# A Nanobody on the Strand Face of a Cold-Shock Protein

A tryptophan is the most distinctive residue at this site. It is the only one in the target, a cold-shock protein from Pseudonocardia, and it sits on a strand beside small glycines, a few hydrophobic residues and some charged ones. Cold-shock proteins are small beta-barrel proteins best known for binding single-stranded nucleic acids. The binder is a nanobody, a single antibody domain that makes contact through three loops (CDR1, CDR2 and CDR3) and, here, part of its framework.

Every structure and every binding effect described below is a computer prediction, not a measurement.

The target, which may be one domain of a longer protein: MAEGTVMWFDAERGVGRIAVDGGGELLVHYTQIDGGGRQSLRENDRVSFTVQASESGPRAVRVYTT

The starting nanobody: QVQLVETGGGLVQAGGSLRLSCAASGRTSRIQIIAWFRQAPGTEREFVALINRGGATVYADSVKGRFVISRDNDKNMAYLQMNSLKSEDTAIYYCGATVKYYGAGNGRPEYKFYWGQGTQVTVSS

Predicted structure:
């Protein structure tokens, strides 16, 4: 379980980036956002997530605002 | 374009240690993240550890406290020190790198991930 801050989220494309506490930036896809039906994030939201492998490298999964 | 080559894999007894190396070449100045992954037979590829350009790190819970990722930016190398190895650490280990590209004019960067070829680590009892 890791934590971070949303850098940006493009609601049209359903993708964004999270600045990870402790280092790095990770991709987030809207399908991984667990917001009670809302699949979007806002800049500067604090989030919790797990890092998972994907074909395009490390990715944030099971992302929710805290 | 970036190329990555892993070395240092092999056979090691449980409880032992092994150090993997990841050599990056090509346009390496834009590498943001170097990461290690692993894949055991019959499983999905699993995240192991990452290190950013500034040296901050993230580890999978399964390796935290046993594995240490590091990088040497002058040599374009990353390393994975694996200690207290267990049979479940047996896998092909891959390094990879996230490279950041700046788009034309409007400011939003793009990212591409490059994979290495993998190196086998086998932990025997």
């Amino acid at each position: 379980m890791a934590e971070g801050t949303v850098m940006w989220f493009d609601a049209e494309r359903g993708v964004g980036r999270i600045a990870v506490d402790g280092g790095g930036e990770l991709l987030v896809h809207y399908t991984q956002i667990d917001g009670g039906g809302r699949q979007s994030l806002r800049e500067n939201d604090r989030v919790s997530f797990t890092v998972q492998a994907s074909e395009s490298g490390p990715r944030a999964v099971r992302v929710y605002t805290t | 374009q970036v190329q990555l080559v892993e070395t240092g894999g092999g056979l090691v007894q449980a409880g032992g240690s092994l150090r993997l190396s990841c050599a990056a070449s090509g346009r390496t100045s834009r590498i943001q993240i170097i990461a290690w992954f692993r894949q055991a037979p019959g499983t999905e590829r699993e995240f192991v550890a990452l290190i950013n350009r500034g040296g901050a790190t993230v580890y999978a819970d399964s390796v935290k406290g046993r594995f240490v990722i590091s990088r040497d930016n002058d040599k374009n190398m990353a390393y994975l020190q694996m200690n207290s190895l267990k049979s479940e650490d047996t896998a092909i280990y891959y390094c990879g790198a996230t490279v950041k590209y700046y788009g034309a004019g409007n400011g939003r960067p793009e990212y591409k991930f490059y994979w290495g070829q993998g190196t086998q680590v086998t932990v025997s009892s």

Residues are numbered sequentially along each chain, so the nanobody numbers do not follow an antibody scheme.

In the starting model, the nanobody's CDR3 does much of the work. Arg108 lies against the target's Trp8, Tyr111 against Arg17 with a hydrogen bond to Glu25, and Phe113 against a patch made of Ser56, Gly57 and Pro58. CDR2 supplies Leu50 against Pro58, Asn52 against Gly23, Ala56 against Gly22 and Val58 against Val51. CDR1 adds Ile33 against Gly24. From the framework, Phe37 touches Ala53, Gly57 and Pro58, Phe47 covers Val51 and Gln52, and the Trp115 side chain hydrogen-bonds to the backbone of Glu55.

Each candidate below is compared with the template, meaning the best design up to that point.

## Ile33 to Val

Replacing Ile33 in CDR1 with Val gives a candidate that underperforms the template in silico. In the template, Ile33 rests against the target's Gly24, a residue with no side chain of its own. Valine is also hydrophobic but one carbon smaller, so it probably covers that spot less well. The candidate's model is too uncertain for its contacts to be read. The template keeps Ile33.

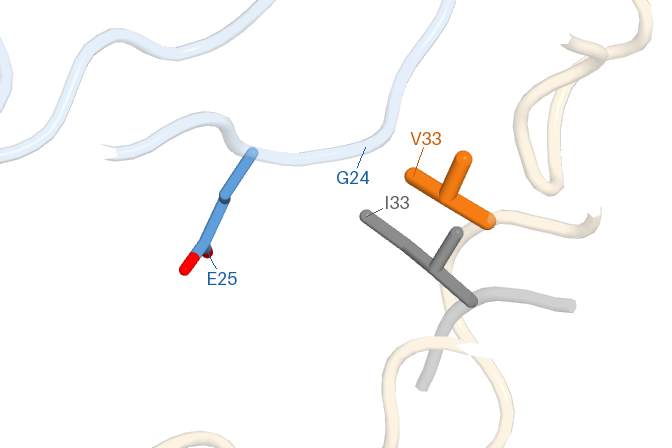
The old Ile33 side chain in gray and the new Val33 in orange, beside the target's Gly24 and Glu25 in blue. Throughout, dashed lines are the polar contacts of just the one model drawn; the text goes by what most predictions agree on, which may be fewer bonds.

## Thr98 to Tyr

Thr98 lies in CDR3, and putting Tyr there underperforms the template in silico by a wide margin. The threonine makes only marginal contact with the target's Pro58, so little is lost by removing it. The likelier problem is what arrives: tyrosine is far bulkier, and a large ring may not fit here. No reliable arrangement emerges from the model, so this remains a guess. Thr98 stays.

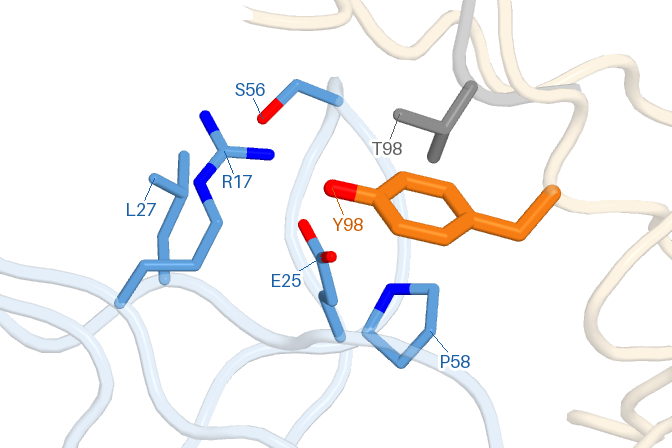
Thr98 replaced by Tyr, with the target's Arg17, Glu25, Leu27, Ser56 and Pro58.

## Val58 to Ile

This replacement near the end of CDR2 outperforms the template in silico. Val58 touches the target's Val51, and Ile58 keeps that contact while also reaching Ala2. The extra carbon likely lets the side chain cover more of a hydrophobic patch. There is a cost elsewhere, as the nanobody's Ile33 no longer rests firmly on the target's Gly24. Ile58 is carried forward into the new template.

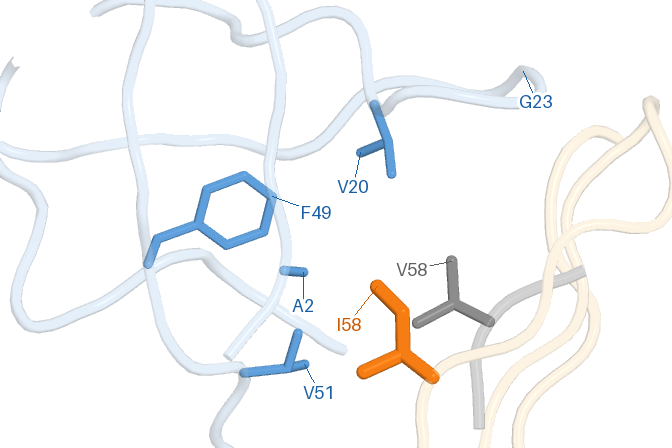
Val58 replaced by Ile, with the target's Ala2, Val20, Gly23, Phe49 and Val51.

## Ile58 to His

At the same position, His underperforms the template in silico. Ile58 sits against the target's Ala2 and Val51, both hydrophobic. Histidine is more polar, which is probably a poor match for those neighbors. The model offers no dependable view of the new side chain's contacts, so the argument rests on what the isoleucine was doing. Ile58 stays in the template.

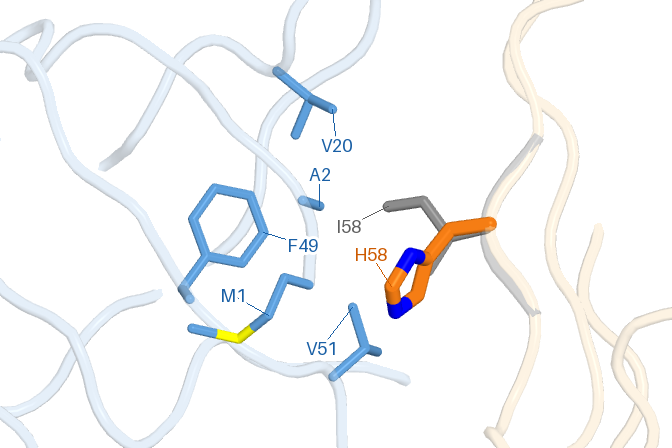
Ile58 replaced by His, laid onto the earlier design's pose, with the target's Met1, Ala2, Val20, Phe49 and Val51.

## Leu50 to Asn

Leu50 stands at the start of CDR2, and its replacement by Asn underperforms the template in silico by a wide margin. The leucine presses against the target's Pro58, one hydrophobic surface on another. Asparagine is similar in size but polar, so it likely gives up that hydrophobic contact without an evident replacement. The candidate's pose is not trustworthy enough to show what the asparagine does instead. The template is unchanged.

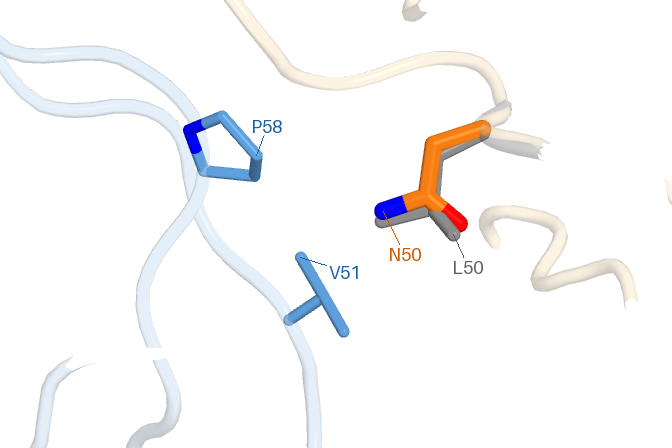
Leu50 replaced by Asn, laid onto the earlier design's pose, with the target's Val51 and Pro58.

## Leu50 to Ile

A gentler change at the same position, Leu to Ile, also underperforms the template in silico, though not as badly as Asn. Ile50 is just as hydrophobic as Leu50 and still rests on the target's Pro58. The contacts therefore do not explain the result. The two side chains differ only in where they branch, so shape may matter here, but nothing in the model confirms it. Leu50 remains.

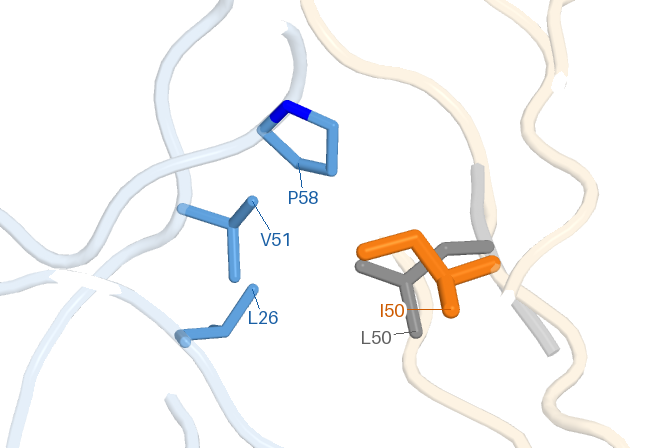
Leu50 replaced by Ile, with the target's Leu26, Val51 and Pro58.

## Phe113 to Asp

Phe113 belongs to CDR3, and exchanging it for Asp underperforms the template in silico by a wide margin. The phenylalanine ring covers the target's Ser56, Gly57 and Pro58. Aspartate is small and negatively charged, so it cannot supply the same broad hydrophobic surface, and that loss is the probable reason. The modelled complex is too unsettled to show any new contact. Phe113 is retained.

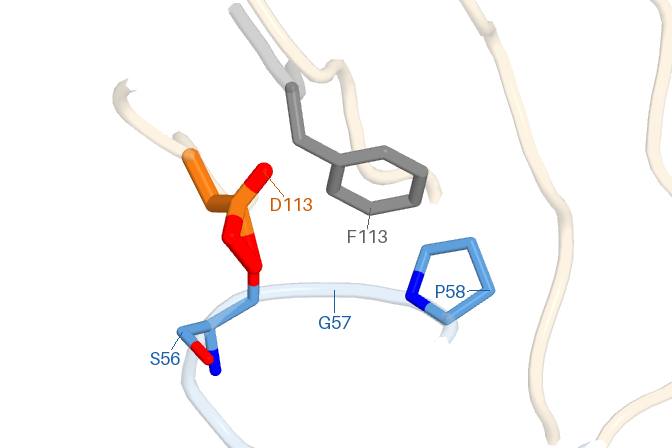
Phe113 replaced by Asp, with the target's Ser56, Gly57 and Pro58.

## Ile33 to Asn with Gly54 to His

Two replacements arrive together here, Asn at position 33 in CDR1 and His at position 54 in CDR2, and the candidate underperforms the template in silico. In this template Ile33 only grazes the target's Glu25, Leu26 and Pro58. Asn33 forms a side-chain hydrogen bond to the backbone of Glu25 instead. Position 54 hardly changes its role: both Gly54 and His54 make slight contact with Gly22. The new hydrogen bond may not repay the lost hydrophobic surface, but with two edits at once the blame cannot be assigned. Neither is kept.

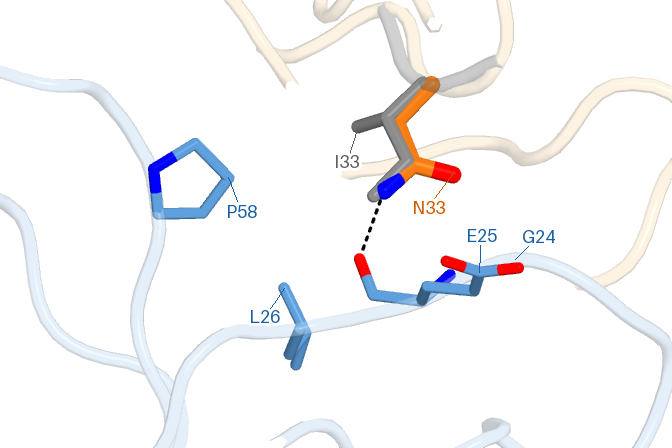
Ile33 replaced by Asn, with the target's Gly24, Glu25, Leu26 and Pro58.

## Gln32 to Ser with Gly55 to Arg

This pair, Ser at position 32 in CDR1 and Arg at position 55 in CDR2, outperforms the template in silico. Neither position has a lasting contact with the target, before or after. The differences appear at neighboring nanobody residues: Ile33 again rests on the target's Gly24, and Leu50 now also reaches Val51. The replacements may act indirectly through those neighbors, but the contacts do not show how, or which of the two matters. Ser32 and Arg55 both enter the template.

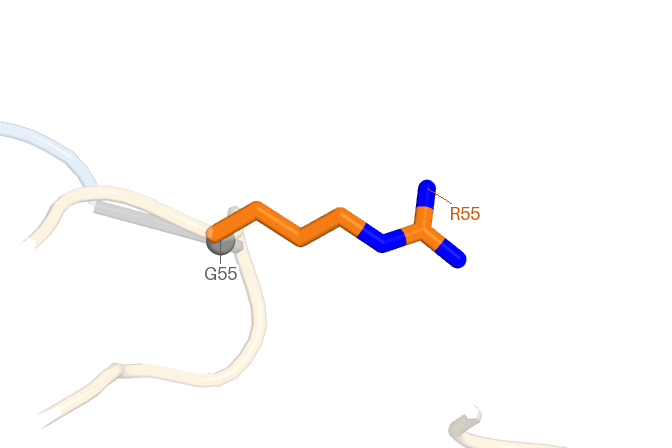
Gly55 replaced by Arg, with no target residue close enough to be drawn.

## Tyr111 to Asp

Tyr111 is in CDR3, and Asp in its place underperforms the template in silico by a wide margin. The tyrosine lies against the target's Arg17 and Glu25 and hydrogen-bonds to Glu25. Asp111 does form a salt bridge with Arg17, but it also brings a negative charge close to the negative Glu25. That repulsion, together with the loss of the aromatic ring, probably outweighs the salt bridge. The nanobody's Ile33 also lets go of Gly24. Tyr111 stays.

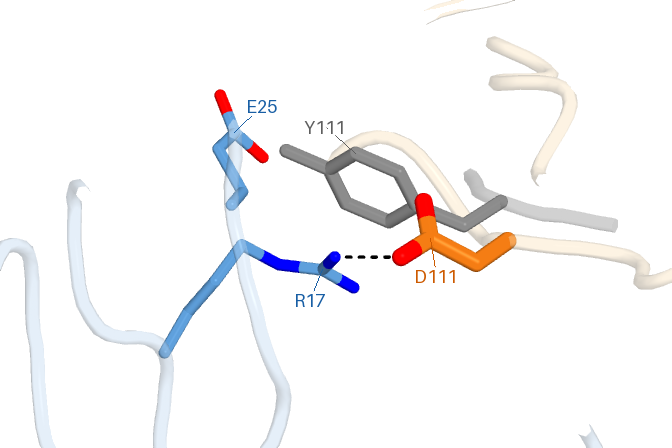
Tyr111 replaced by Asp, with the target's Arg17 and Glu25.

## Ile33 to Asn with Ala56 to Phe

Asn returns at position 33, this time alongside Phe at position 56 in CDR2, and the candidate underperforms the template in silico by a wide margin. Ile33 now rests on the target's Gly24 and Leu26, and Asn33 trades this for a side-chain hydrogen bond to the backbone of Glu25. Ala56 touches only Gly22, whereas Phe56 spreads over Val20, Asp21, Gly22 and Gly23.

That larger contact comes with losses around it. Leu50 leaves Val51, Asn52 gives up a hydrogen bond to the backbone of Gly22, and Ile58 leaves Ala2. A bulky ring may be disturbing the rest of CDR2, though the two edits cannot be separated. Both are dropped.

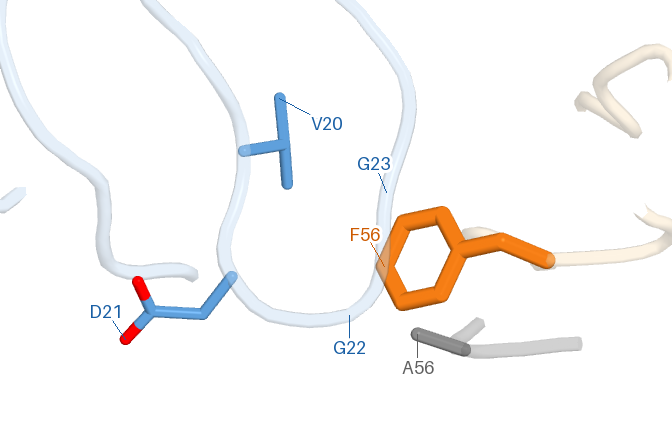
Ala56 replaced by Phe, with the target's Val20, Asp21, Gly22 and Gly23.

## Phe113 to Thr

Thr at position 113 in CDR3 underperforms the template in silico by a wide margin, as Asp did. Threonine carries no charge, so repulsion is not needed to explain a poor result here. What the two replacements share is that both are small and lack the ring that covers the target's Ser56, Gly57 and Pro58. The modelled pose is again too uncertain to read in detail. Phe113 stays.

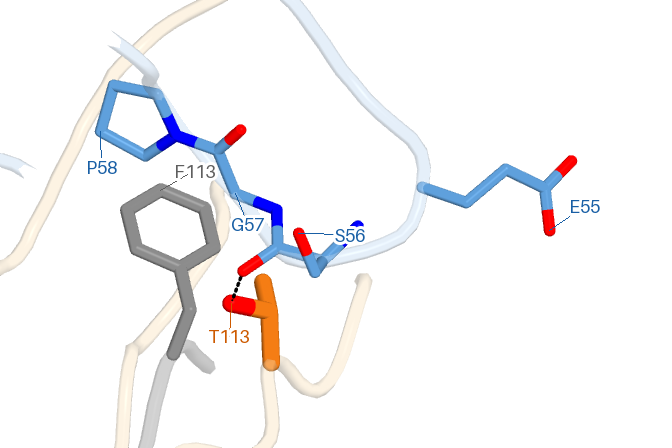
Phe113 replaced by Thr, with the target's Glu55, Ser56, Gly57 and Pro58.

## Phe113 to Tyr

With Tyr at position 113 the ring is preserved, yet the candidate still underperforms the template in silico, by less than with Asp or Thr. Tyr113 keeps contact with the target's Ser56, Gly57 and Pro58. It differs from phenylalanine by one polar hydroxyl group, which may sit poorly in this patch. Elsewhere, the nanobody's Trp115 loses its hydrogen bond to the backbone of Glu55. The template still carries Phe113.

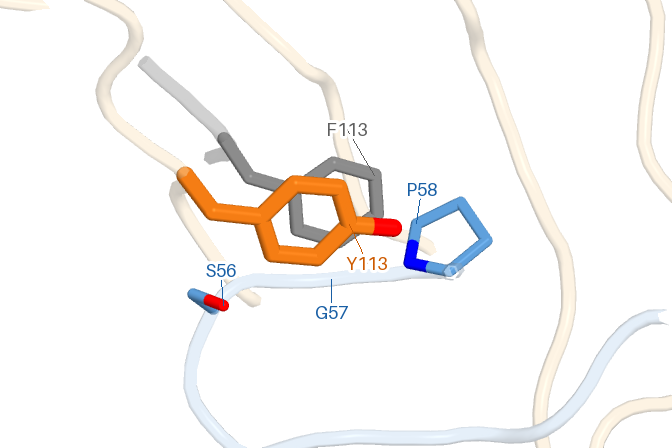
Phe113 replaced by Tyr, with the target's Ser56, Gly57 and Pro58.

## Gly54 to Gln with Tyr111 to Phe

Gln at position 54 in CDR2 and Phe at position 111 in CDR3 together underperform the template in silico. Gln54 makes only light contact with the target's Gly22 and Gly23, little more than Gly54 made with Gly22. Phe111 remains against Arg17 and Glu25 but has no hydroxyl, so the hydrogen bond to Glu25 is gone. That loss is a plausible cause, although the pair alone cannot prove it. Both positions revert.

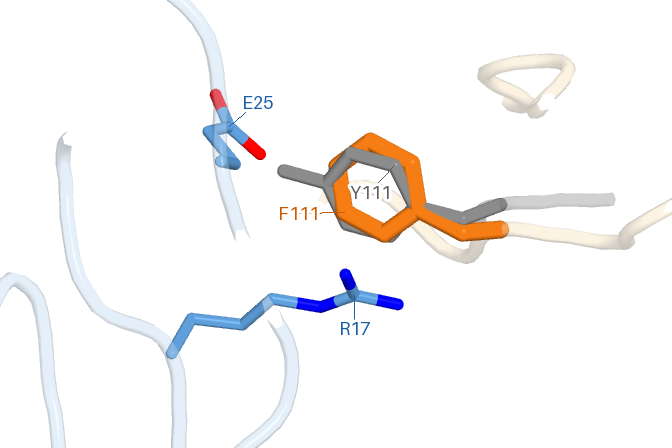
Tyr111 replaced by Phe, with the target's Arg17 and Glu25.

## Tyr111 to Phe

Made on its own, the Phe111 replacement underperforms the template in silico too. The ring still lies on the target's Arg17 and Glu25, and the hydrogen bond to Glu25 is again missing. So the change is unfavorable without any help from position 54, and the lost hydroxyl is the likeliest reason. The nanobody's Arg108 also ends up near the target's Arg13, a pairing of like charges that may add to the cost. Tyr111 holds its place.

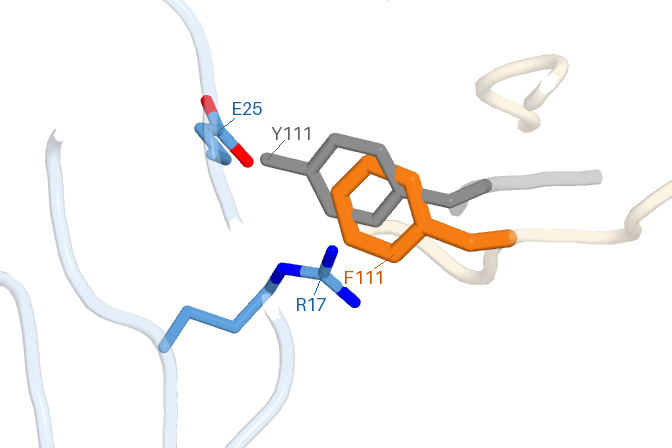
Tyr111 replaced by Phe as a single edit, with the target's Arg17 and Glu25.

## Gly54 to Asp with Lys100 to Leu

Asp at position 54 in CDR2 and Leu at position 100 in CDR3 make a candidate that underperforms the template in silico by a wide margin. Lys100 forms a salt bridge with the target's Glu25, and Leu100, being uncharged, cannot. It finds no lasting contact of its own. Asp54 also loses the light touch that Gly54 had on Gly22. The broken salt bridge is the more visible loss, but the edits came together and neither can be blamed alone. The template keeps Gly54 and Lys100.

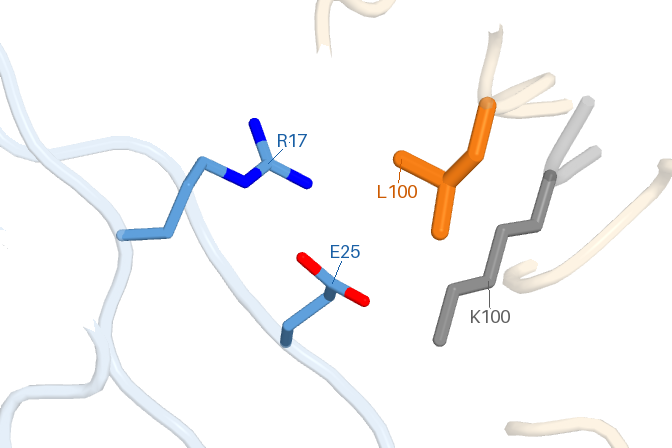
Lys100 replaced by Leu, with the target's Arg17 and Glu25.

## Asn52 to Ser

Asn52 sits in CDR2, and replacing it with Ser outperforms the template in silico. On hydrogen bonds alone this is surprising. The asparagine side chain bonds to the backbone of the target's Gly22 and Gly23, while Ser52 keeps only its contact against Gly23. In return, the nanobody's Ile58 now reaches Phe49. The smaller serine may allow a better fit nearby, but the contacts explain the result only in part. Ser52 is carried forward.

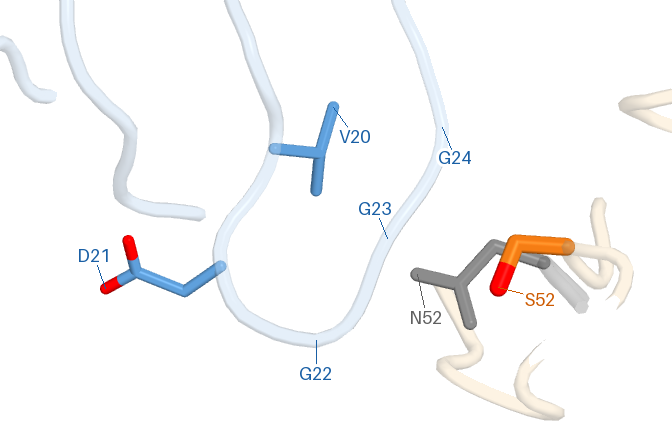
Asn52 replaced by Ser, with the target's Val20, Asp21, Gly22, Gly23 and Gly24.

## The final design

The best design overall is the one with Ser52. It differs from the starting nanobody at four positions, Ser32, Ser52, Arg55 and Ile58, and it outperforms that start in silico by a wide margin. Its interface is modelled with confidence, but whether it binds in reality is unknown.

The final nanobody: QVQLVETGGGLVQAGGSLRLSCAASGRTSRISIIAWFRQAPGTEREFVALISRGRATIYADSVKGRFVISRDNDKNMAYLQMNSLKSEDTAIYYCGATVKYYGAGNGRPEYKFYWGQGTQVTVSS

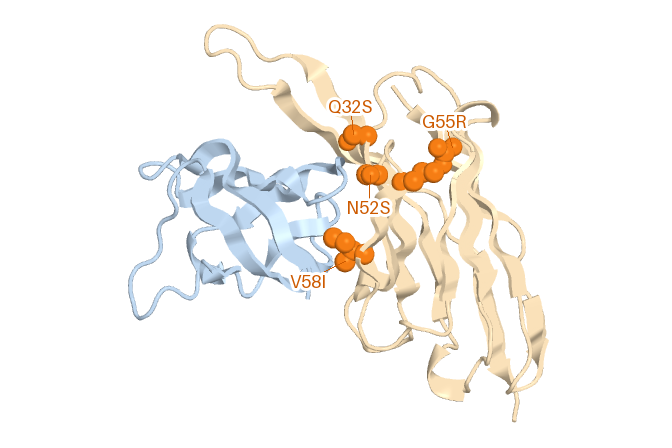
The whole final complex, with the target in pale blue, the nanobody in pale orange, and the side chains that differ from the start as orange spheres.

## What this target wants from a binder

The predictions favor an aromatic, nonpolar side chain at nanobody position 113, facing the target's Ser56, Gly57 and Pro58. Phe does best there, Tyr is less favored, and the small Asp and Thr fare much worse. Position 111 favors Tyr, which pairs a ring with a hydrogen bond to Glu25. Phe loses the bond, and Asp adds a negative charge beside Glu25.

In CDR2, the predictions favor hydrophobic side chains at two positions. Ile at 58 beats both Val and His against the patch around Ala2, Phe49 and Val51. Leu at 50 beats Asn clearly and Ile by less, for reasons the contacts leave open. Position 52 favors the small Ser over Asn, a reminder that more hydrogen bonds do not always mean a better prediction.

At position 33, Ile is preferred to Val. Asn also did poorly there, but only ever in company with another edit. Thr at 98 is favored over a bulky Tyr. Ser32 and Arg55 are worth keeping as a pair, with their separate contributions unknown.

Other lessons are more tentative. Lys100 probably helps through its salt bridge with Glu25, and Ala56 may be better left small, but both were tested only in combination. The same holds for Gly54, where no replacement appeared in a successful candidate. Arg108, Phe37, Phe47 and Trp115 touch the target in the final model but were never varied, so their importance is untested.

Overall, the predictions favor matching hydrophobic side chains to the target's hydrophobic patches, keeping an aromatic ring over Ser56 to Pro58, and answering Glu25 with a hydrogen bond or a positive charge. They disfavor negative charge near Glu25 and polar or shrunken side chains where the nanobody meets a hydrophobic surface.